The target was an Immunity protein 35 domain-containing protein from Pseudonocardiaceae.

Target sequence: MNQQLTDDLRNVDFTTLVSRFVTDQAPRVFAVVVEYGEQTDAEIIGWGMELPCGAYMVTTDGRNQYVLTEPEHALRYVHSRTNTTPHLVWATPNPDK

Starting binder, a nanobody numbered sequentially along its chain: QVQLQESGGGLVQAGGSLRLSCAVSGSDLRIRPGDWYRQAPGKQRELVASLSGIGRTKYADSVKGRFTITRDNAKNTVYLQMNSLKPEDTAVYYCHAVLSNGSFDPIDYDYWGQGTQVTVSS

Predicted structure:
Amino acid sequence: MNQQLTDDLRNVDFTTLVSRFVTDQAPRVFAVVVEYGEQTDAEIIGWGMELPCGAYMVTTDGRNQYVLTEPEHALRYVHSRTNTTPHLVWATPNPDK
Amino acid sequence: QVQLQESGGGLVQAGGSLRLSCAVSGSDLRIRPGDWYRQAPGKQRELVASLSGIGRTKYADSVKGRFTITRDNAKNTVYLQMNSLKPEDTAVYYCHAVLSNGSFDPIDYDYWGQGTQVTVSS
């Protein structure tokens, strides 16, 4: 089908193909959130991404970064304070169904 | 030196509008909850509006439906939009905020601004 191949190639530019390529391989992104009190307030204190062999994260102030065996280990680095609870919150859905 | 700085006050006719701004100077600390208080001459300081870090709002009954508190996280600024202003709204308006450092060892600082005068004429 030469006409169909020609039309497909003409209608999809390289930038669009690269965007789809990146989207298909994008890692899952998570936030480290501290809850103040019991459902009183919260703050995002870190951001991370899941990688095939673990995770990478950075604090919101940009001053610390961590390489993790798995995303859930992020919470171990949050300094324990009275009346606070750390959470790991995914910004994107789990791609494994 | 870390300070909260209010702006946007002034003289306005009854029924008019003003927008107050509260920004952090002297630091990259972030506003987590931000609040507006006001104090009229001879009266106690009263809460006007509050905005938590996650976006929950609270308003004094006297201003509900007329005032709106918002935050621009990119500008690290809290706003008070004041509509349908009345002479009774005449006061010095103060910003109050908890500032945080966005780290895994969080530190919270409690600050007050210097105040901005709002005068509503008949």

Every structure and every statement about binding here came from prediction, not measurement.

The first variant combined S52K and G53S in the binder's CDR2, and according to the prediction it held the target about as well as the starting design. Lys52 packed against target Asp41, which the serine had only grazed, and Ser53 kept the glycine's backbone hydrogen bond to that aspartate. Meanwhile, binder Arg32 traded its salt bridge with Asp41 for a hydrogen bond to target Tyr36. Gains and losses may have cancelled, and neither replacement was kept.

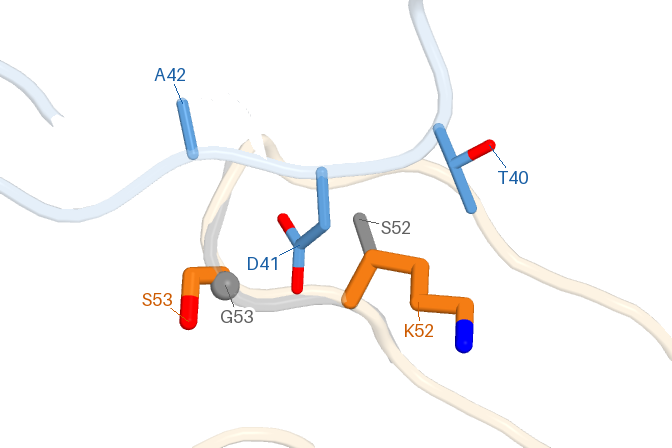
S52K and G53S beside target Thr40, Asp41 and Ala42, with old side chains in gray, new ones in orange and target residues in blue. Each close-up shows one of several predicted models, with close polar atoms joined by dashes; a bond that most other predictions lack is treated as absent in the text.

The F104I variant, altered in CDR3, was predicted to engage the target less strongly than the starting design. Phe104 had nestled among target Val32, Ile45, Gly46, Met57, Thr59, Tyr66, Tyr77 and Val78, while its backbone hydrogen-bonded to that of His79. With isoleucine, the binder could not be placed reliably. A short, branched side chain probably could not fill this largely hydrophobic pocket as the flat ring did, and Phe104 stayed.

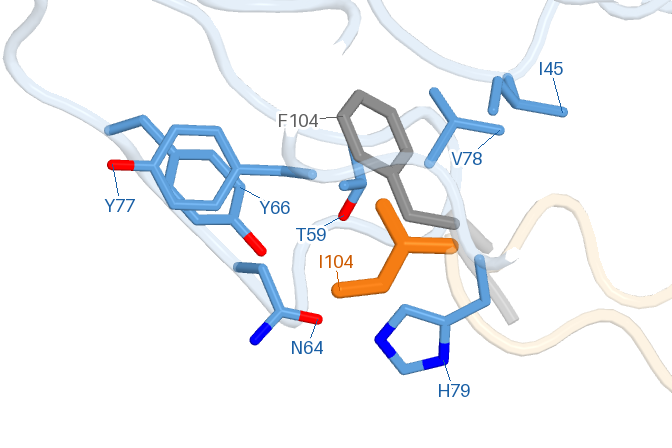
F104I with target Ile45, Thr59, Tyr66, Tyr77, Val78 and His79.

What S52D produced was essentially unaltered predicted binding. Where Ser52 had brushed target Asp41, the aspartate put one negative charge near another, and binder Ile54 lost its backbone hydrogen bond and packing with Asp41. The contacts did not explain why this cost so little. The starting design remained the best design so far.

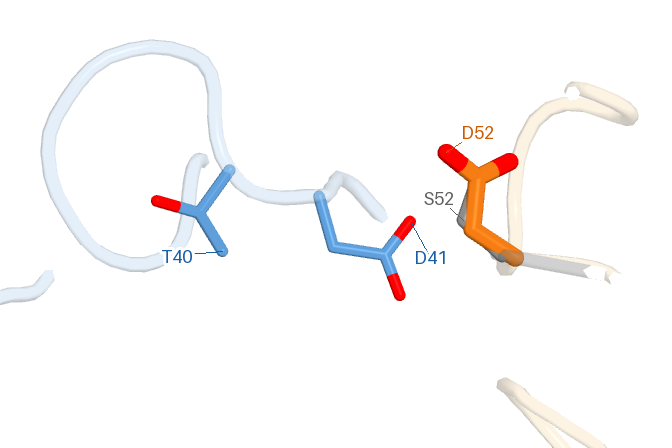
S52D near target Thr40 and Asp41.

Together, G53P, D105L and P106L made predicted binding far weaker, leaving no trustworthy model of the complex. In the binder's CDR3, Asp105 had rested on target His79, and Pro106 had packed against Arg81 and hydrogen-bonded to it through the backbone. In CDR2, Gly53 had bonded to target Asp41, and proline lacks the amide hydrogen to donate such a bond. That was a plausible cause, but the effects could not be separated, and all three were dropped.

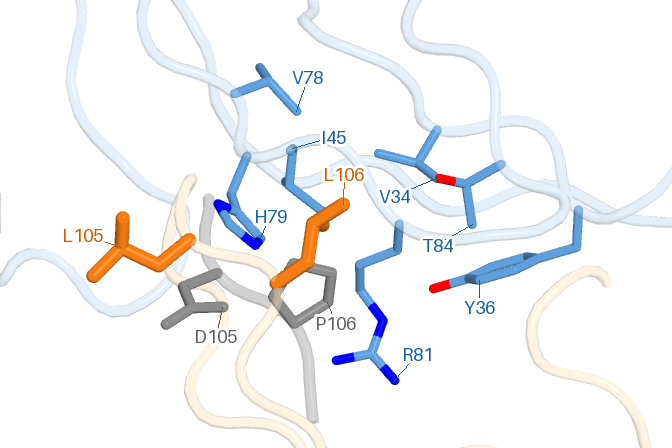
D105L and P106L with target Val34, Tyr36, His79, Arg81 and Thr84.

According to the prediction, P33K in CDR1 made the binder better at holding the target. Pro33 had only skimmed target Asp41, and the lysine formed no lasting contact at all. The new packing appeared elsewhere, between binder Ile107 and target Arg81. The benefit may have been indirect, perhaps through backbone freedom or added positive charge near an acidic surface. This variant became the best design so far.

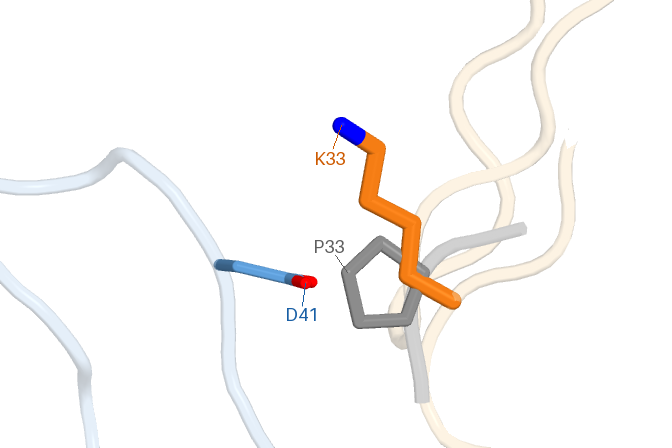
P33K near target Asp41.

The variant carrying R32Y, S103R and F104Y engaged the target far less strongly, in the model, than the best design so far. Tyr32 replaced the arginine's salt bridge to target Asp41 with a hydrogen bond. Arg103, unlike the lightly touching serine, formed a salt bridge with target Asp61, but also approached the like-charged target Arg63. Tyr104 left most of the phenylalanine's pocket for a neighboring site involving target Val34, Tyr36, Arg81 and Thr84. Binder Gly102 lost its backbone bond to Asp61, and Asp105 and Ile107 lost their packing. The new contacts apparently could not make up for a displaced CDR3, and the variant was discarded.

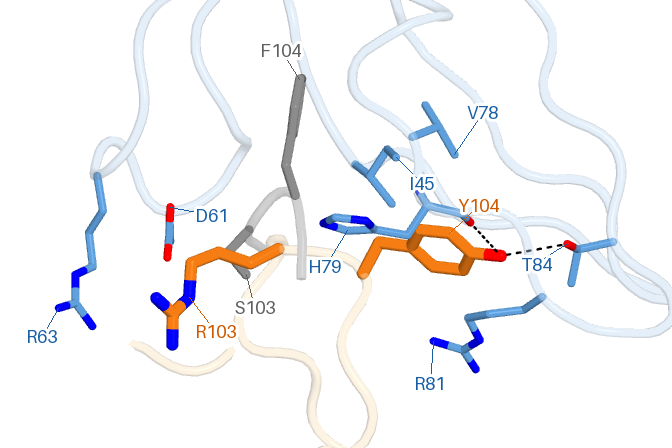
S103R and F104Y, with the old binder laid onto the new pose, among target Ile45, Asp61, Arg63, His79, Arg81 and Thr84.

What F104N produced was much weaker predicted binding, with no dependable placement of the binder. Asparagine is small and polar, so it probably could neither reproduce the ring's packing against target Ile45, Met57 and Val78 nor satisfy its own hydrogen-bonding groups there. Phe104 was retained.

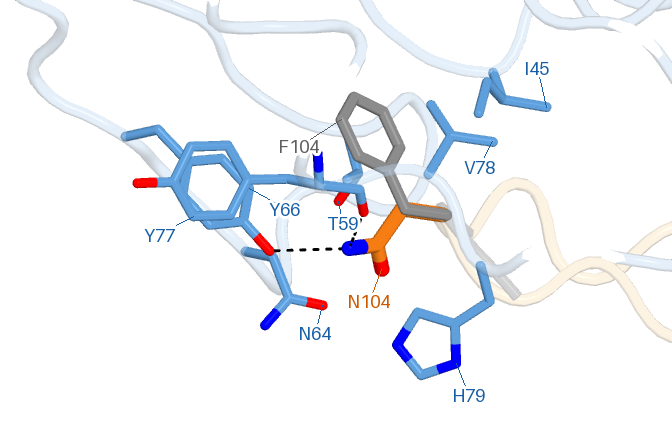
F104N with target Ile45, Thr59, Tyr66, Tyr77, Val78 and His79.

N101D in CDR3 made predicted binding hardly any different. The asparagine and the similarly sized aspartate both made only glancing contact with target Asp61, which may be why the added charge mattered little. Binder Phe104 lost its packing on target Tyr66 at no evident cost. The best design so far did not change.

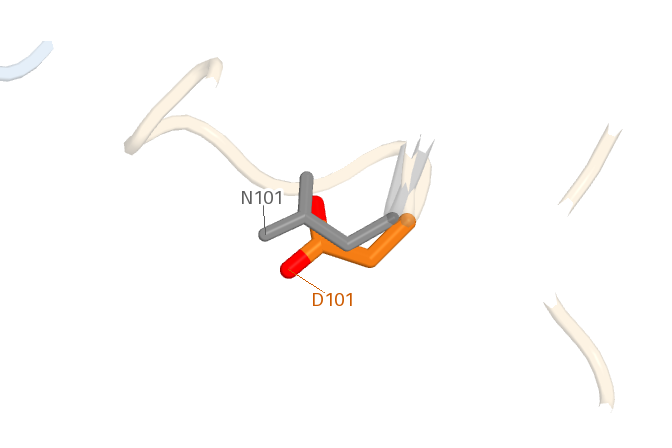
N101D, with no target residue close enough to be drawn.

According to the prediction, D108E in CDR3 improved the binder's hold on the target. Asp108 had sat close to the like-charged target Glu43, whereas the longer glutamate packed on target Tyr36. Binder Arg32 also gained packing against target Asp41. The extra methylene probably let the same charge escape an unfavorable neighbor, and Glu108 joined Lys33 in the best design so far.

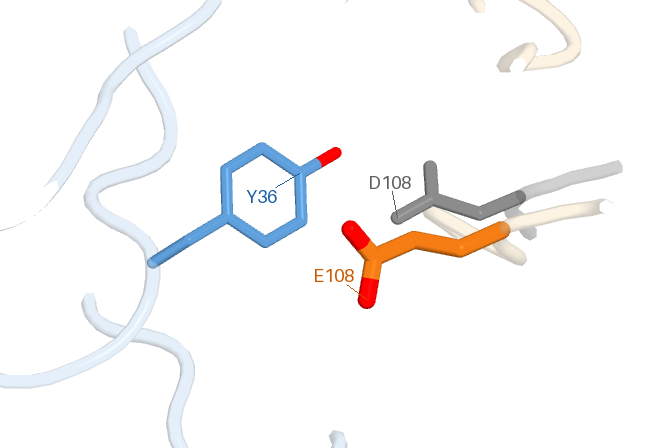
D108E beside target Tyr36.

The variant with N101D, D105R and P106Y was predicted to engage the target more strongly than the best design so far. Asp101 stayed at the fringe, and Arg105 still packed on target His79 but gave up the salt bridge that Asp105 had by then formed with Arg81. Pro106 had packed only on target Val34 and Arg81. Tyr106 also reached Tyr36, Ile45, Val78, His79 and Thr84, hydrogen-bonding to Thr84, to the His79 backbone and, through its own backbone, to Arg81.

Some contacts were lost, including binder Asp28's salt bridge with target Arg63, but Phe104 stayed in its pocket. The tyrosine's broad fit was the likeliest source of the gain, although it was not tested alone. All three replacements were carried forward.

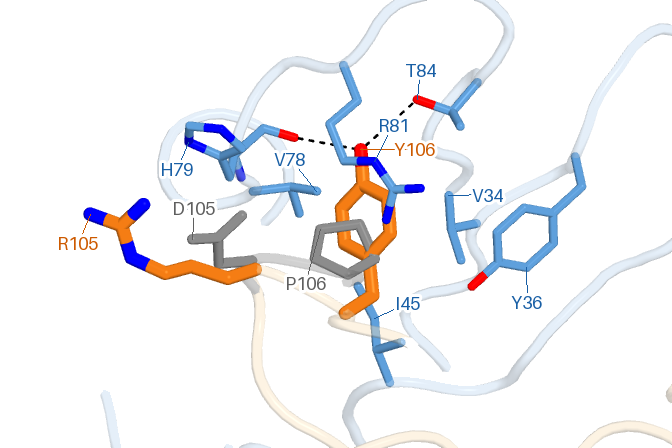
D105R and P106Y with target Val34, Tyr36, Ile45, Val78, His79, Arg81 and Thr84.

What S52G, I54L and F104P produced together was far weaker predicted binding. Gly52 remained marginal, and Leu54 kept the backbone bond to target Asp41 while packing on Asp41 and Ala42. Pro104 preserved the backbone bond with target His79 but packed only on Thr59 and Asn64. The vacated pocket was the probable cause, in line with the earlier single replacements of Phe104, and the variant was set aside.

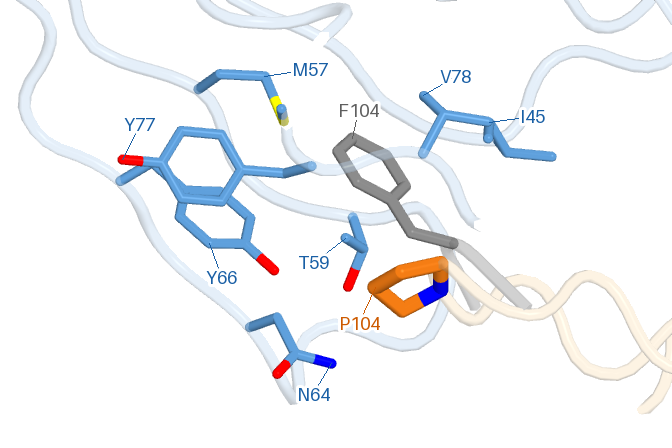
F104P with target Ile45, Met57, Thr59, Asn64, Tyr66, Tyr77 and Val78.

G53E with S103D made predicted binding much weaker. Glu53 kept the backbone bond to target Asp41 and added packing on Ala42, while Asp103 packed on target Thr59 but lay close to the like-charged Asp61. Binder Arg32 lost its salt bridge with Asp41, and Arg105 came off target His79. Both replacements added bulk and negative charge beside acidic residues, so either could have been responsible. Neither was kept.

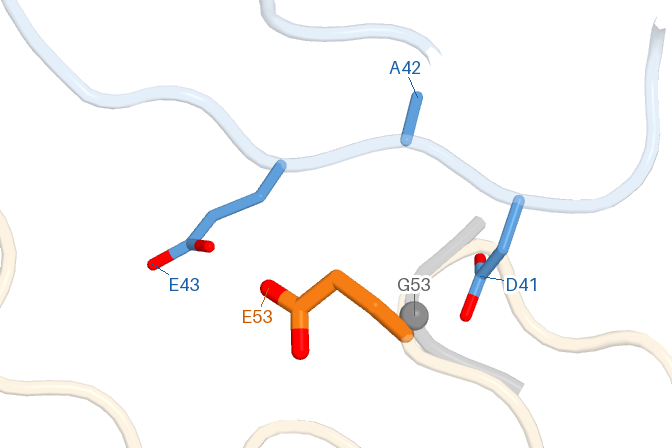
G53E beside target Asp41, Ala42 and Glu43.

According to the prediction, D101Y made the binder far worse at holding the target. The aspartate had grazed target Asp61, and the tyrosine merely grazed target Arg63, so the contacts did not account for the drop. Since asparagine and aspartate had both been tolerated, a bulky ring may have disturbed the shape of the loop. Asp101 stayed.

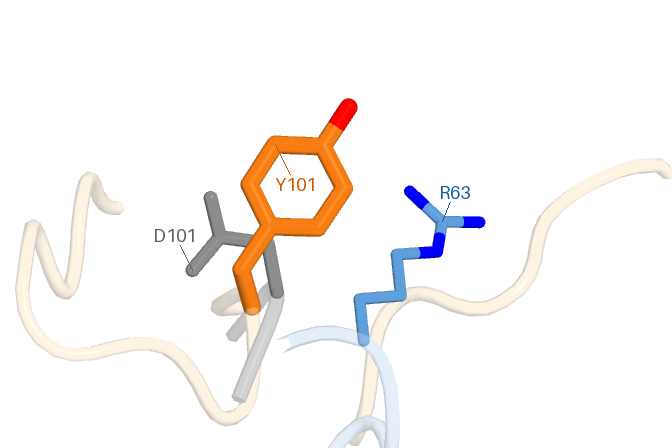
D101Y near target Arg63.

The S52T and S100G variant engaged the target more strongly, by prediction, than the best design so far. Thr52 touched target Asp41 as lightly as the serine had, and Gly100 gave up a hydrogen bond to target Glu43. Binder Tyr106, however, gained a hydrogen bond to the backbone of target Arg81. Glycine may have let CDR3 settle more comfortably, though the two effects were not separated. This became the best design so far.

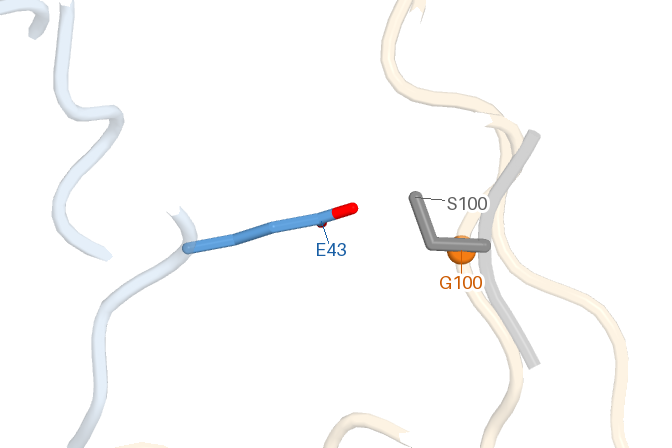
S100G beside target Glu43.

What G102T, R105Y and Y106F produced was weaker predicted binding. Thr102 kept the backbone bonds to target Thr60 and Asp61 and added contacts with both, while Tyr105 packed on target His79, which the arginine now only brushed. Phe106 matched the tyrosine's packing but lost its hydrogen bonds to target Thr84 and the backbones of His79 and Arg81. The missing hydroxyl was a reasonable suspect, though not an isolated one, and the variant was dropped.

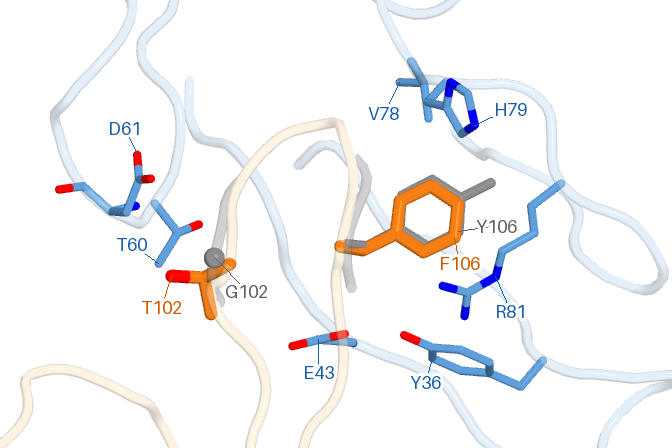
G102T and Y106F with target Tyr36, Thr60, Asp61, Val78, His79 and Arg81.

G53L made predicted binding far weaker and left the binder's position uncertain. Gly53 had brought the CDR2 backbone within hydrogen-bonding reach of target Asp41. Serine had been tolerated here, whereas the variants containing proline, glutamate or leucine all fared badly, suggesting room for only a very small residue. The glycine was retained.

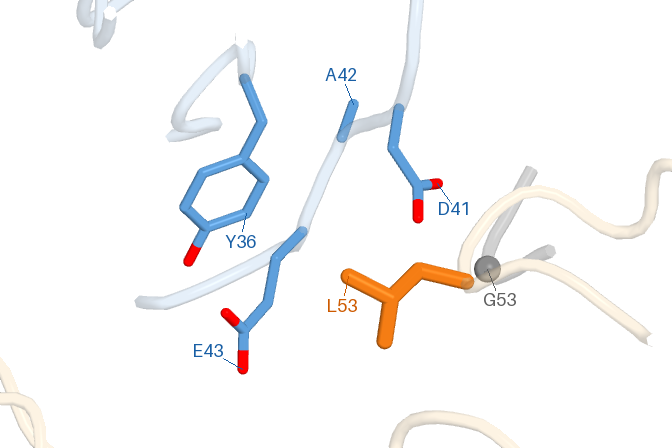
G53L with target Tyr36, Asp41, Ala42 and Glu43.

According to the prediction, S103L greatly weakened the binder's hold, and no reliable complex emerged. Ser103 had only lightly touched target Ile45, Thr59 and Asp61, but it lay between Gly102 and Phe104, both bonded to the target's backbone. A larger side chain may have disrupted that stretch, which would also fit the variants containing arginine or aspartate here. Ser103 stayed.

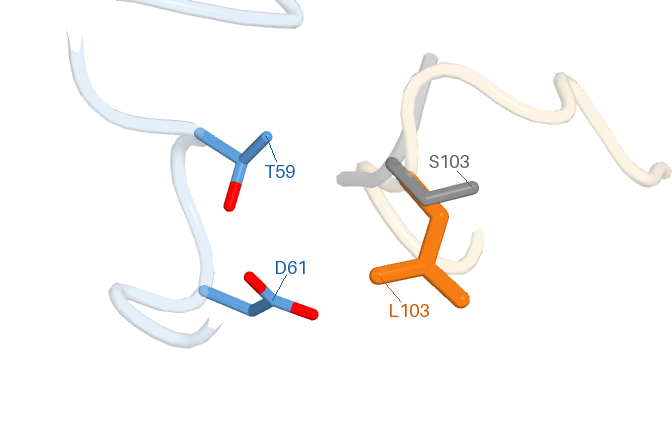
S103L beside target Thr59 and Asp61.

The best design overall carried P33K, S52T, S100G, N101D, D105R, P106Y and D108E. It had a confidently modelled interface and was predicted to bind far better than the starting nanobody.

Final sequence: QVQLQESGGGLVQAGGSLRLSCAVSGSDLRIRKGDWYRQAPGKQRELVASLTGIGRTKYADSVKGRFTITRDNAKNTVYLQMNSLKPEDTAVYYCHAVLGDGSFRYIEYDYWGQGTQVTVSS

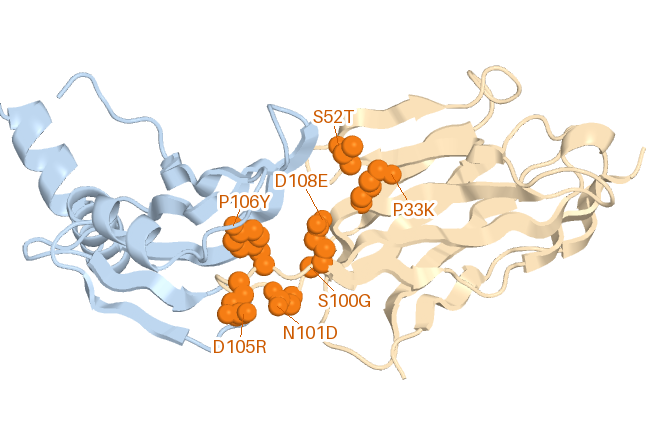
The whole final complex, with the target in pale blue, the binder in pale orange and side chains that differ from the start as orange spheres.

The predictions favored a binder that set two aromatic CDR3 residues into adjacent sites on the target. Position 104 called for phenylalanine, in the pocket lined by target Val32, Ile45, Met57, Tyr66, Tyr77 and Val78. Position 106 appeared to suit tyrosine, which combined packing with hydrogen bonds around target His79, Arg81 and Thr84. Glutamate was preferred to aspartate at 108, where it packed on target Tyr36 and, in the final design, formed a salt bridge with Arg81.

The rest of the predicted interface relied heavily on close backbone approach. Binder Gly102 bonded to target Thr60 and Asp61, while Gly53 and Ile54 bonded to target Asp41. Binder Arg32 added a salt bridge to that same aspartate, and Arg56 bonded to the backbone of target Gln39. Lysine was favored over proline at 33 despite making no steady contact, and position 52 was comparatively forgiving. The predictions argued against replacing Phe104, against bulky side chains at 53, 101 and 103, and, more tentatively, against removing the Tyr106 hydroxyl.